# Single substitutions in a minibinder against a Pseudomonadota response regulatory domain

Target, a response regulatory domain-containing protein from Pseudomonadota: MTSASEAPVKPVILLVDDAPENLFLISSLLKDSYRVKAATGGTRALEILGNSPDVGLILLDVMMPVMDGYQVLQAIKDNPLTRDIPVIFLTALGEGSDTAHGLSLGAVDYLSKPVDAPMLLQRVSQHLRRQSSAA

Starting binder, a 75-residue minibinder: SHSNVEVDDEVAPSILAFIMRLVYKDPKITLEEVKKFMKKPASVRRKVYEKIYNWLMKRSPTLASAFYELFLMRL

Modelled complex:
Amino acid sequence: MTSASEAPVKPVILLVDDAPENLFLISSLLKDSYRVKAATGGTRALEILGNSPDVGLILLDVMMPVMDGYQVLQAIKDNPLTRDIPVIFLTALGEGSDTAHGLSLGAVDYLSKPVDAPMLLQRVSQHLRRQSSAA
Amino acid sequence: SHSNVEVDDEVAPSILAFIMRLVYKDPKITLEEVKKFMKKPASVRRKVYEKIYNWLMKRSPTLASAFYELFLMRL
């Protein structure tokens, strides 16, 4: 069983969120257009990035135990192999001041949870295209 | 090109637990019960996964497709 066997290689999205419901729901929205690699926390996310040079965009939850989204973003930006990968934060209600902080650290965008499917797809596509056109 | 979603084996039971709580409307289903279920033979698991898939398909083909890729396709 193969879907679009002659289709172009789909861009790879790394989805980082500690809640299984978010991993399932958000990956279901993305899988028709993208390949999704899912991680439940920051440590695992950084391991995947170290082994997956093909990740083209990161969706990153802010509030995670042990290593939060800001710490993950900092690690991404400190590593020359990953610093150019666009990062979109996934944020909860009432995080307006947190969005300014995330953008100052180098995130390219933020989306509030619960995610709106058309907005998610539009923002992911937008930031993938911007990166490819910079060449 | 097999699956568009990659999750670690340790994450899959947590996702299935969420889905089973939703489908069976039973928030008391525990992760440990799901882990024990996932050790059963594929023929037993398939029967449950097909019921879940059919339930999801009636409500969200998108969620049903993701469930198929994560669980049924991998049997």

The site comprised a helical stretch of the target from P20 to K31, the strand from R35 to A39, and the nearby residues K10, Y34, T40 and R44. The binder's N-terminal loop ran alongside the strand, while its first and fourth helices met the target helix. Each trial made one substitution in the template, meaning the best design up to that point. All structures and outcomes came from computational prediction and were not tested experimentally.

## Trial 1: T62→R

As far as predicted binding went, T62→R was neutral. In the binder's fourth helix, T62 rested against target S28. The longer arginine also reached target L29, while binder F18 lost touch with target F24. The extra reach brought no net benefit, and threonine was retained.

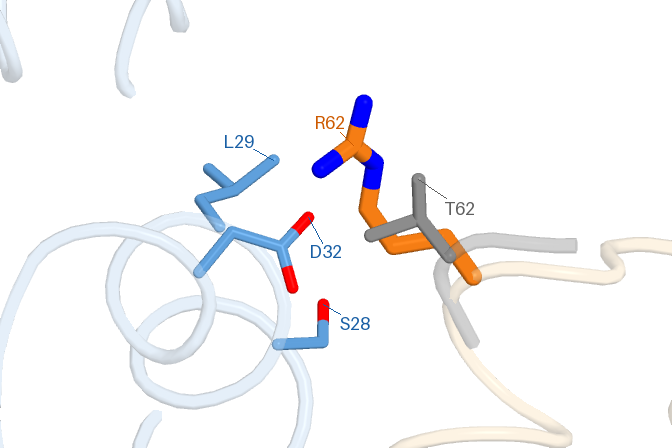
T62→R beside target S28, L29 and D32, with the old side chain in gray, the new one in orange and target residues in blue. Dashes in these pictures mark polar contacts in a single prediction; a bond that most other predictions lack is treated as absent in the text.

## Trial 2: E6→N

With E6→N, predicted binding moved downward. In the binder's N-terminal loop, E6 formed a salt bridge with target R35 and lay against target K37. Asparagine preserved the backbone hydrogen bonds to target V36 and A38 but lost the side-chain interactions. This basic stretch of strand apparently favored an acidic partner, and E6 was kept.

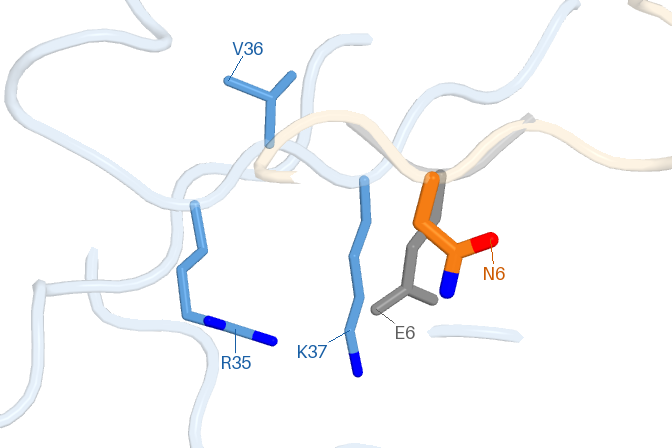
E6→N with target R35, V36 and K37.

## Trial 3: E69→Q

The binder carrying E69→Q was predicted to bind far more loosely than the template. E69, in the fourth helix, lay along target K31 and formed a salt bridge with it, whereas glutamine only grazed that lysine. Binder V5 also lost contact with target K31, and binder A66 with target F24. Because glutamine is nearly the same size as glutamate, the missing charge was the likely cause. The substitution was discarded.

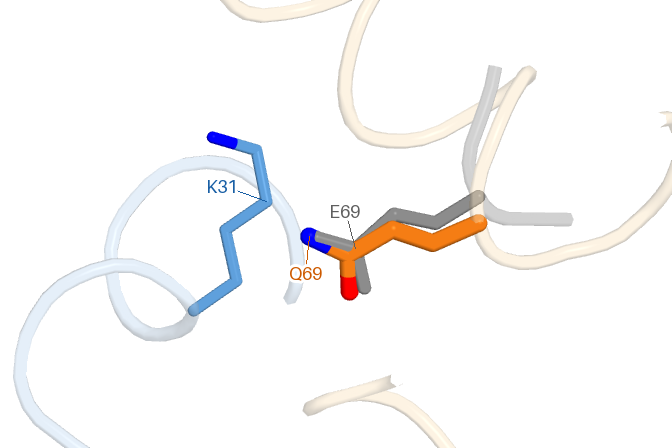
E69→Q with target K31.

## Trial 4: A66→N

The A66→N variant was expected to bind more strongly than the template. In the fourth helix, A66 sat against target F24, S28 and K31. Asparagine kept these contacts and added hydrogen bonds to target S27, S28 and the backbone of F24, while binder V5 gained contact with target V36. A short amide can both donate and accept hydrogen bonds, which probably suited this serine-bearing turn of the target helix. The variant became the template.

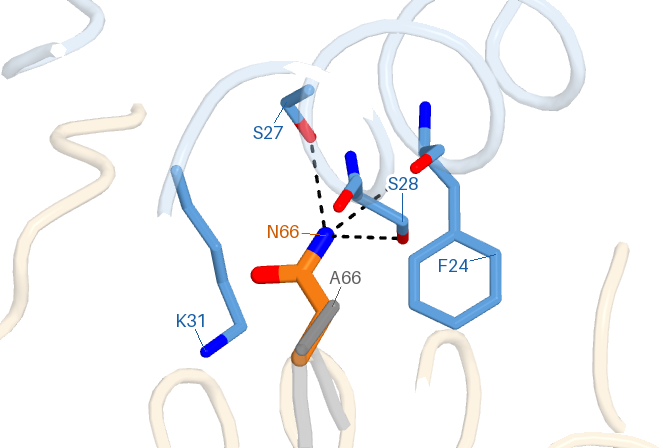
A66→N with target F24, S27, S28 and K31.

## Trial 5: L63→I

L63→I left the predicted interaction essentially unchanged. L63, in the binder's fourth helix, touched target F24 and L25, and its isomer isoleucine touched only F24. The L25 contact therefore seemed dispensable while a hydrophobic side chain still covered the phenylalanine. The template kept leucine.

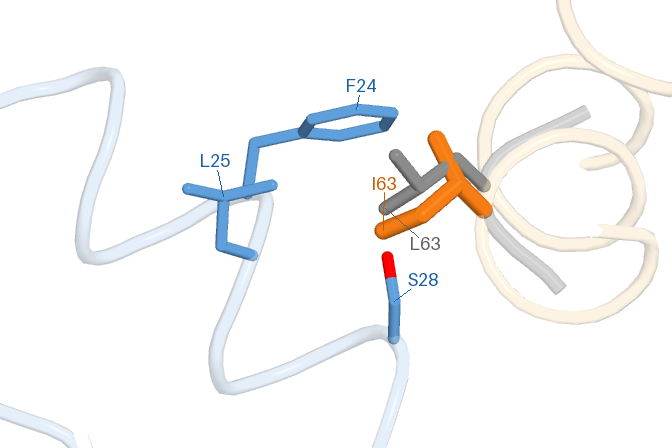
L63→I with target F24, L25 and S28.

## Trial 6: F18→E

For predicted binding, F18→E was detrimental. In the binder's first helix, F18 lay against target E21 and F24. Glutamate gave up this packing and placed its negative charge close to that of target E21. Repulsion between the acids plausibly contributed, as might the loss of the aromatic ring. The substitution was not adopted.

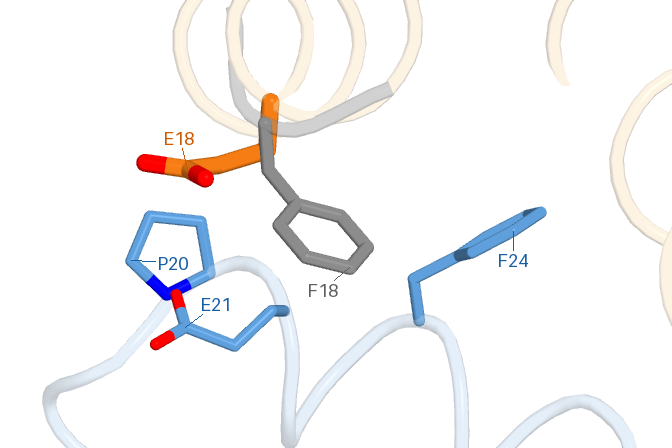
F18→E with target P20, E21 and F24.

## Trial 7: N66→E

N66→E shifted predicted binding downward. Glutamate occupied the same spot on the target helix and still hydrogen-bonded to target S27, but the bonds to target S28 and the F24 backbone disappeared. A carboxylate cannot donate a hydrogen bond to a backbone carbonyl as an amide can, which may explain the decline. New contacts from binder N4, V11 and F18 did not make up for it, and N66 stayed.

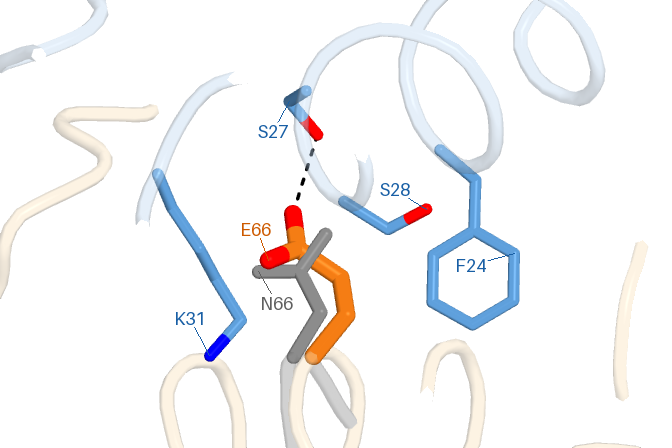
N66→E with target F24, S27, S28 and K31.

## Trial 8: S14→I

With S14→I, the binder was predicted to hold the target about as tightly as the template did. Serine and isoleucine both touched target P20 from the binder's first helix. Nearby, binder F18 gained contact with that proline and binder I15 lost it. The added hydrophobic bulk seemed merely to redistribute the packing, and it was not carried forward.

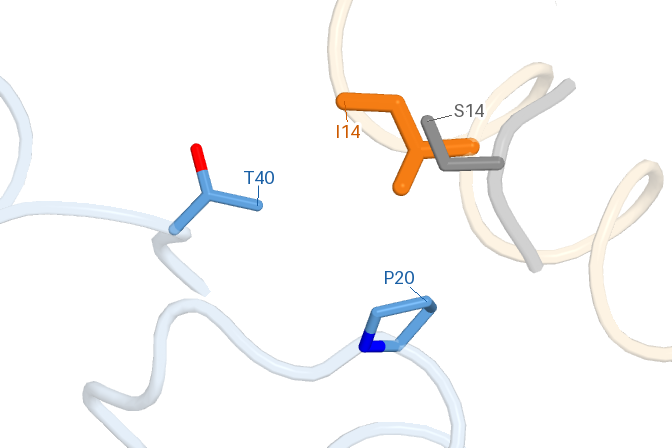
S14→I with target P20 and T40.

## Trial 9: T62→I

The T62→I variant was expected to bind on a par with the template. Isoleucine leaned on target S28 just as threonine had. Since arginine had also made little difference, this fourth-helix position appeared tolerant of size, polarity and charge. T62 remained.

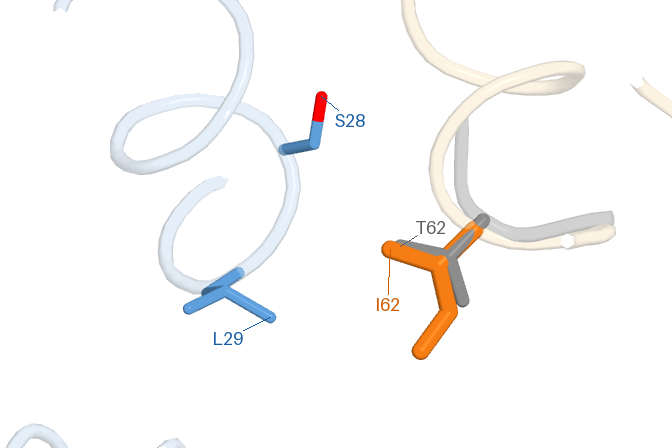
T62→I with target S28 and L29.

## Trial 10: F18→Y

F18→Y had little effect on the modelled interaction. Tyrosine stayed against target E21 but no longer reached target F24. Glutamate had lost the F24 contact too, so its poorer result more likely reflected its charge or the absence of a ring beside target E21. The template retained phenylalanine.

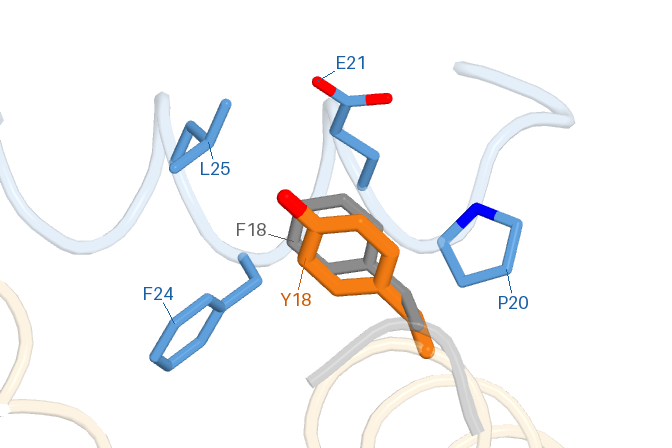
F18→Y with target P20, E21, F24 and L25.

## Trial 11: F67→Y

In terms of computed binding, F67→Y was neutral. Both aromatic side chains met target F24 from the binder's fourth helix, and the added hydroxyl found no hydrogen-bonding partner on the target. The shared ring presumably supplied what this position needed, and F67 was kept.

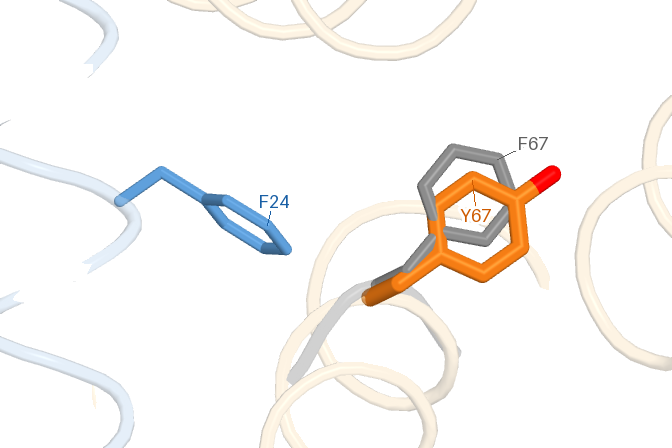
F67→Y with target F24.

## Trial 12: H2→Q

Predicted binding moved in neither direction with H2→Q. Near the tip of the binder's N-terminal loop, neither histidine nor glutamine made a lasting contact with the target, consistent with a position outside the interface. The template was unchanged.

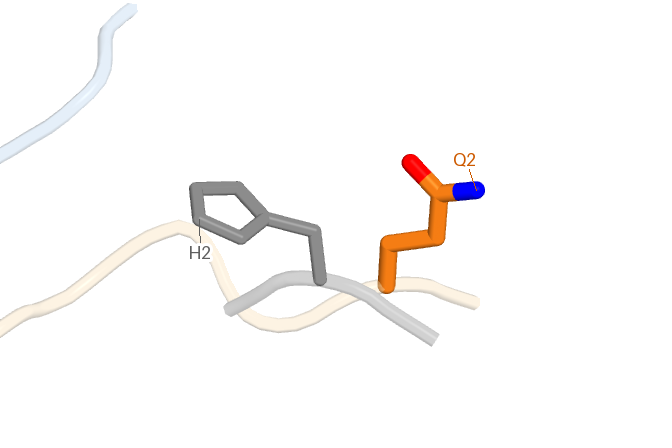
H2→Q, with the old binder superimposed on the new pose and no target residue near enough to be drawn.

## Trial 13: V7→T

The binder with V7→T was predicted to bind much like the template. Valine and the similarly shaped threonine each only brushed target A38 from the N-terminal loop. Binder N4 gained a hydrogen bond to the backbone of target K31, and binder V11 gained contact with target A38 and A39, but these brought no evident advantage. Valine stayed.

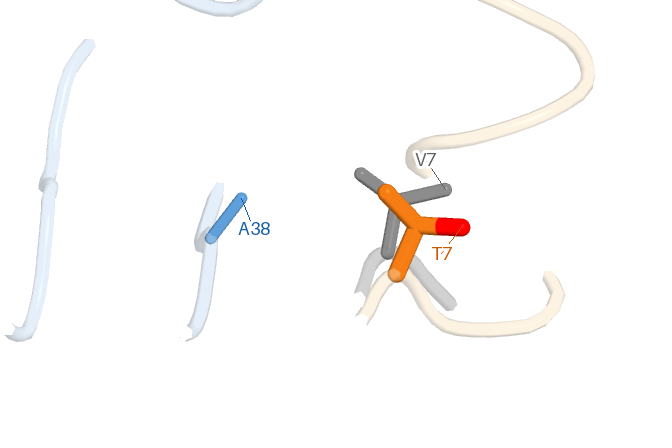
V7→T with target A38.

## Trial 14: N66→V

The N66→V variant was expected to bind far more weakly than the template. Valine still touched target F24, S28 and K31, but its side chain could form no hydrogen bonds. Binder V5 also lost contact with target K31 and V36, and binder L70 with target F24, although binder L63 gained target S28. Besides removing the polar interactions, branching close to the helix backbone may have disturbed the surrounding fit. The substitution was discarded.

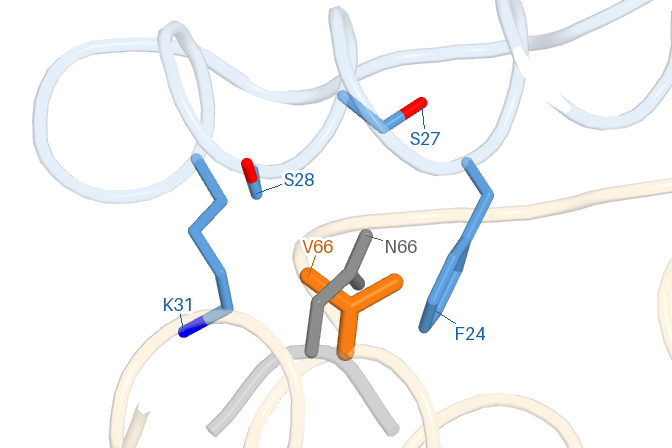
N66→V with target F24, S27, S28 and K31.

## Trial 15: S14→K

S14→K strengthened the predicted interaction. Lysine rested against target P20, as serine and isoleucine had, and formed no new salt bridge or hydrogen bond with the target. The contacts thus did not explain the gain. The variant, which also carried N66, became the template.

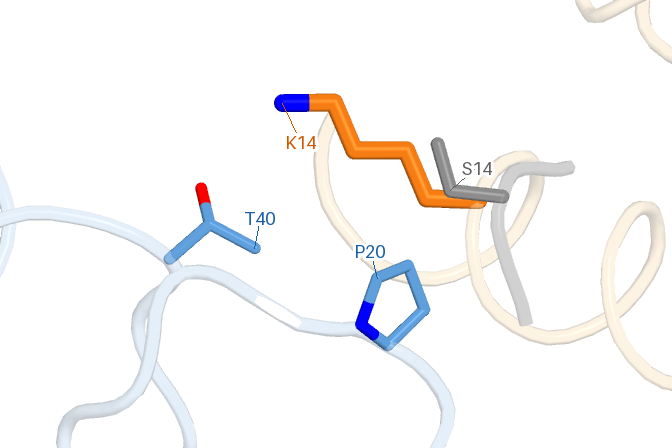
S14→K with target P20 and T40.

## Trial 16: N66→M

For predicted binding, N66→M was unfavorable. The flexible methionine lay against target F24, S27, S28 and K31 but made none of asparagine's hydrogen bonds. Together with the alanine, glutamate and valine results, this suggested that filling the space was not enough and that the amide's particular bonding pattern mattered. N66 was retained.

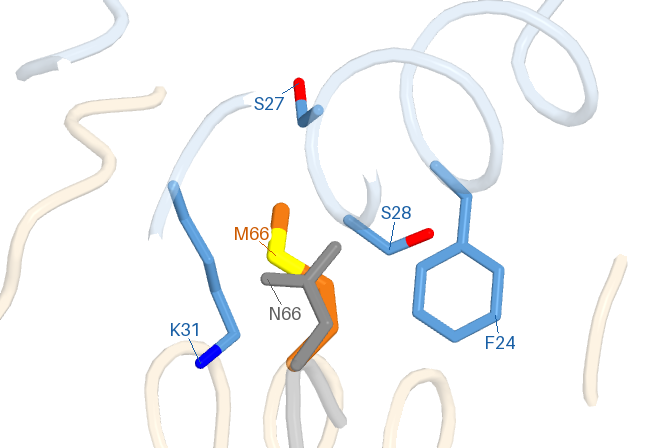
N66→M with target F24, S27, S28 and K31.

## Trial 17: D8→N

D8→N lowered predicted binding. In the binder's N-terminal loop, D8 formed a salt bridge with target R44, while asparagine made only a glancing contact with it. The two side chains are nearly the same shape, so the loss of charge was the probable cause. The template kept D8.

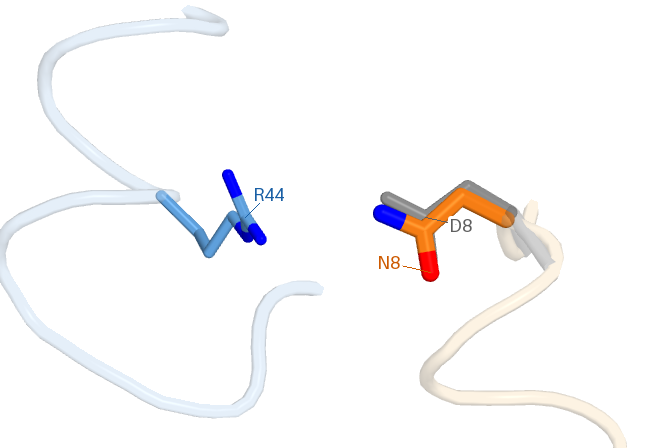
D8→N with target R44.

## Final design: S14→K + A66→N

The best design overall carried S14→K + A66→N. It was predicted to bind far better than the starting binder, and its interface was modelled with confidence.

Final sequence: SHSNVEVDDEVAPKILAFIMRLVYKDPKITLEEVKKFMKKPASVRRKVYEKIYNWLMKRSPTLASNFYELFLMRL

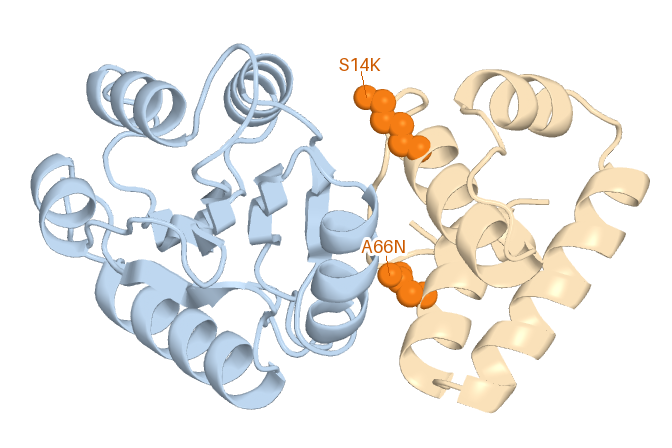
The final complex, with the target in pale blue, the binder in pale orange and the side chains from S14→K + A66→N as orange spheres.

## What the predictions favored at this site

The predictions favored acidic binder residues opposite the target's basic ones: E69 at target K31, E6 at target R35 and D8 at target R44. A neutral amide was detrimental at each position, severely so at 69. Binder N4 and E6 also paired through their backbones with the target strand at V36 and A38.

Binder position 66 did best with asparagine, which hydrogen-bonded to target S27, S28 and the F24 backbone. Alanine, glutamate, methionine and valine were all less favorable, valine by a large margin.

Target F24 was the hydrophobic center, surrounded by binder I15, I19, L63, F67 and L70. Isoleucine at 63 and tyrosine at 67 were tolerated, while the other positions in this cluster were not varied. Beside target E21, binder position 18 accepted either phenylalanine or tyrosine, and the predictions argued against an acid there. Next to target P20, binder position 14 favored lysine over serine or isoleucine, for reasons the contacts did not reveal. Binder positions 2, 7 and 62 were indifferent to the substitutions tried.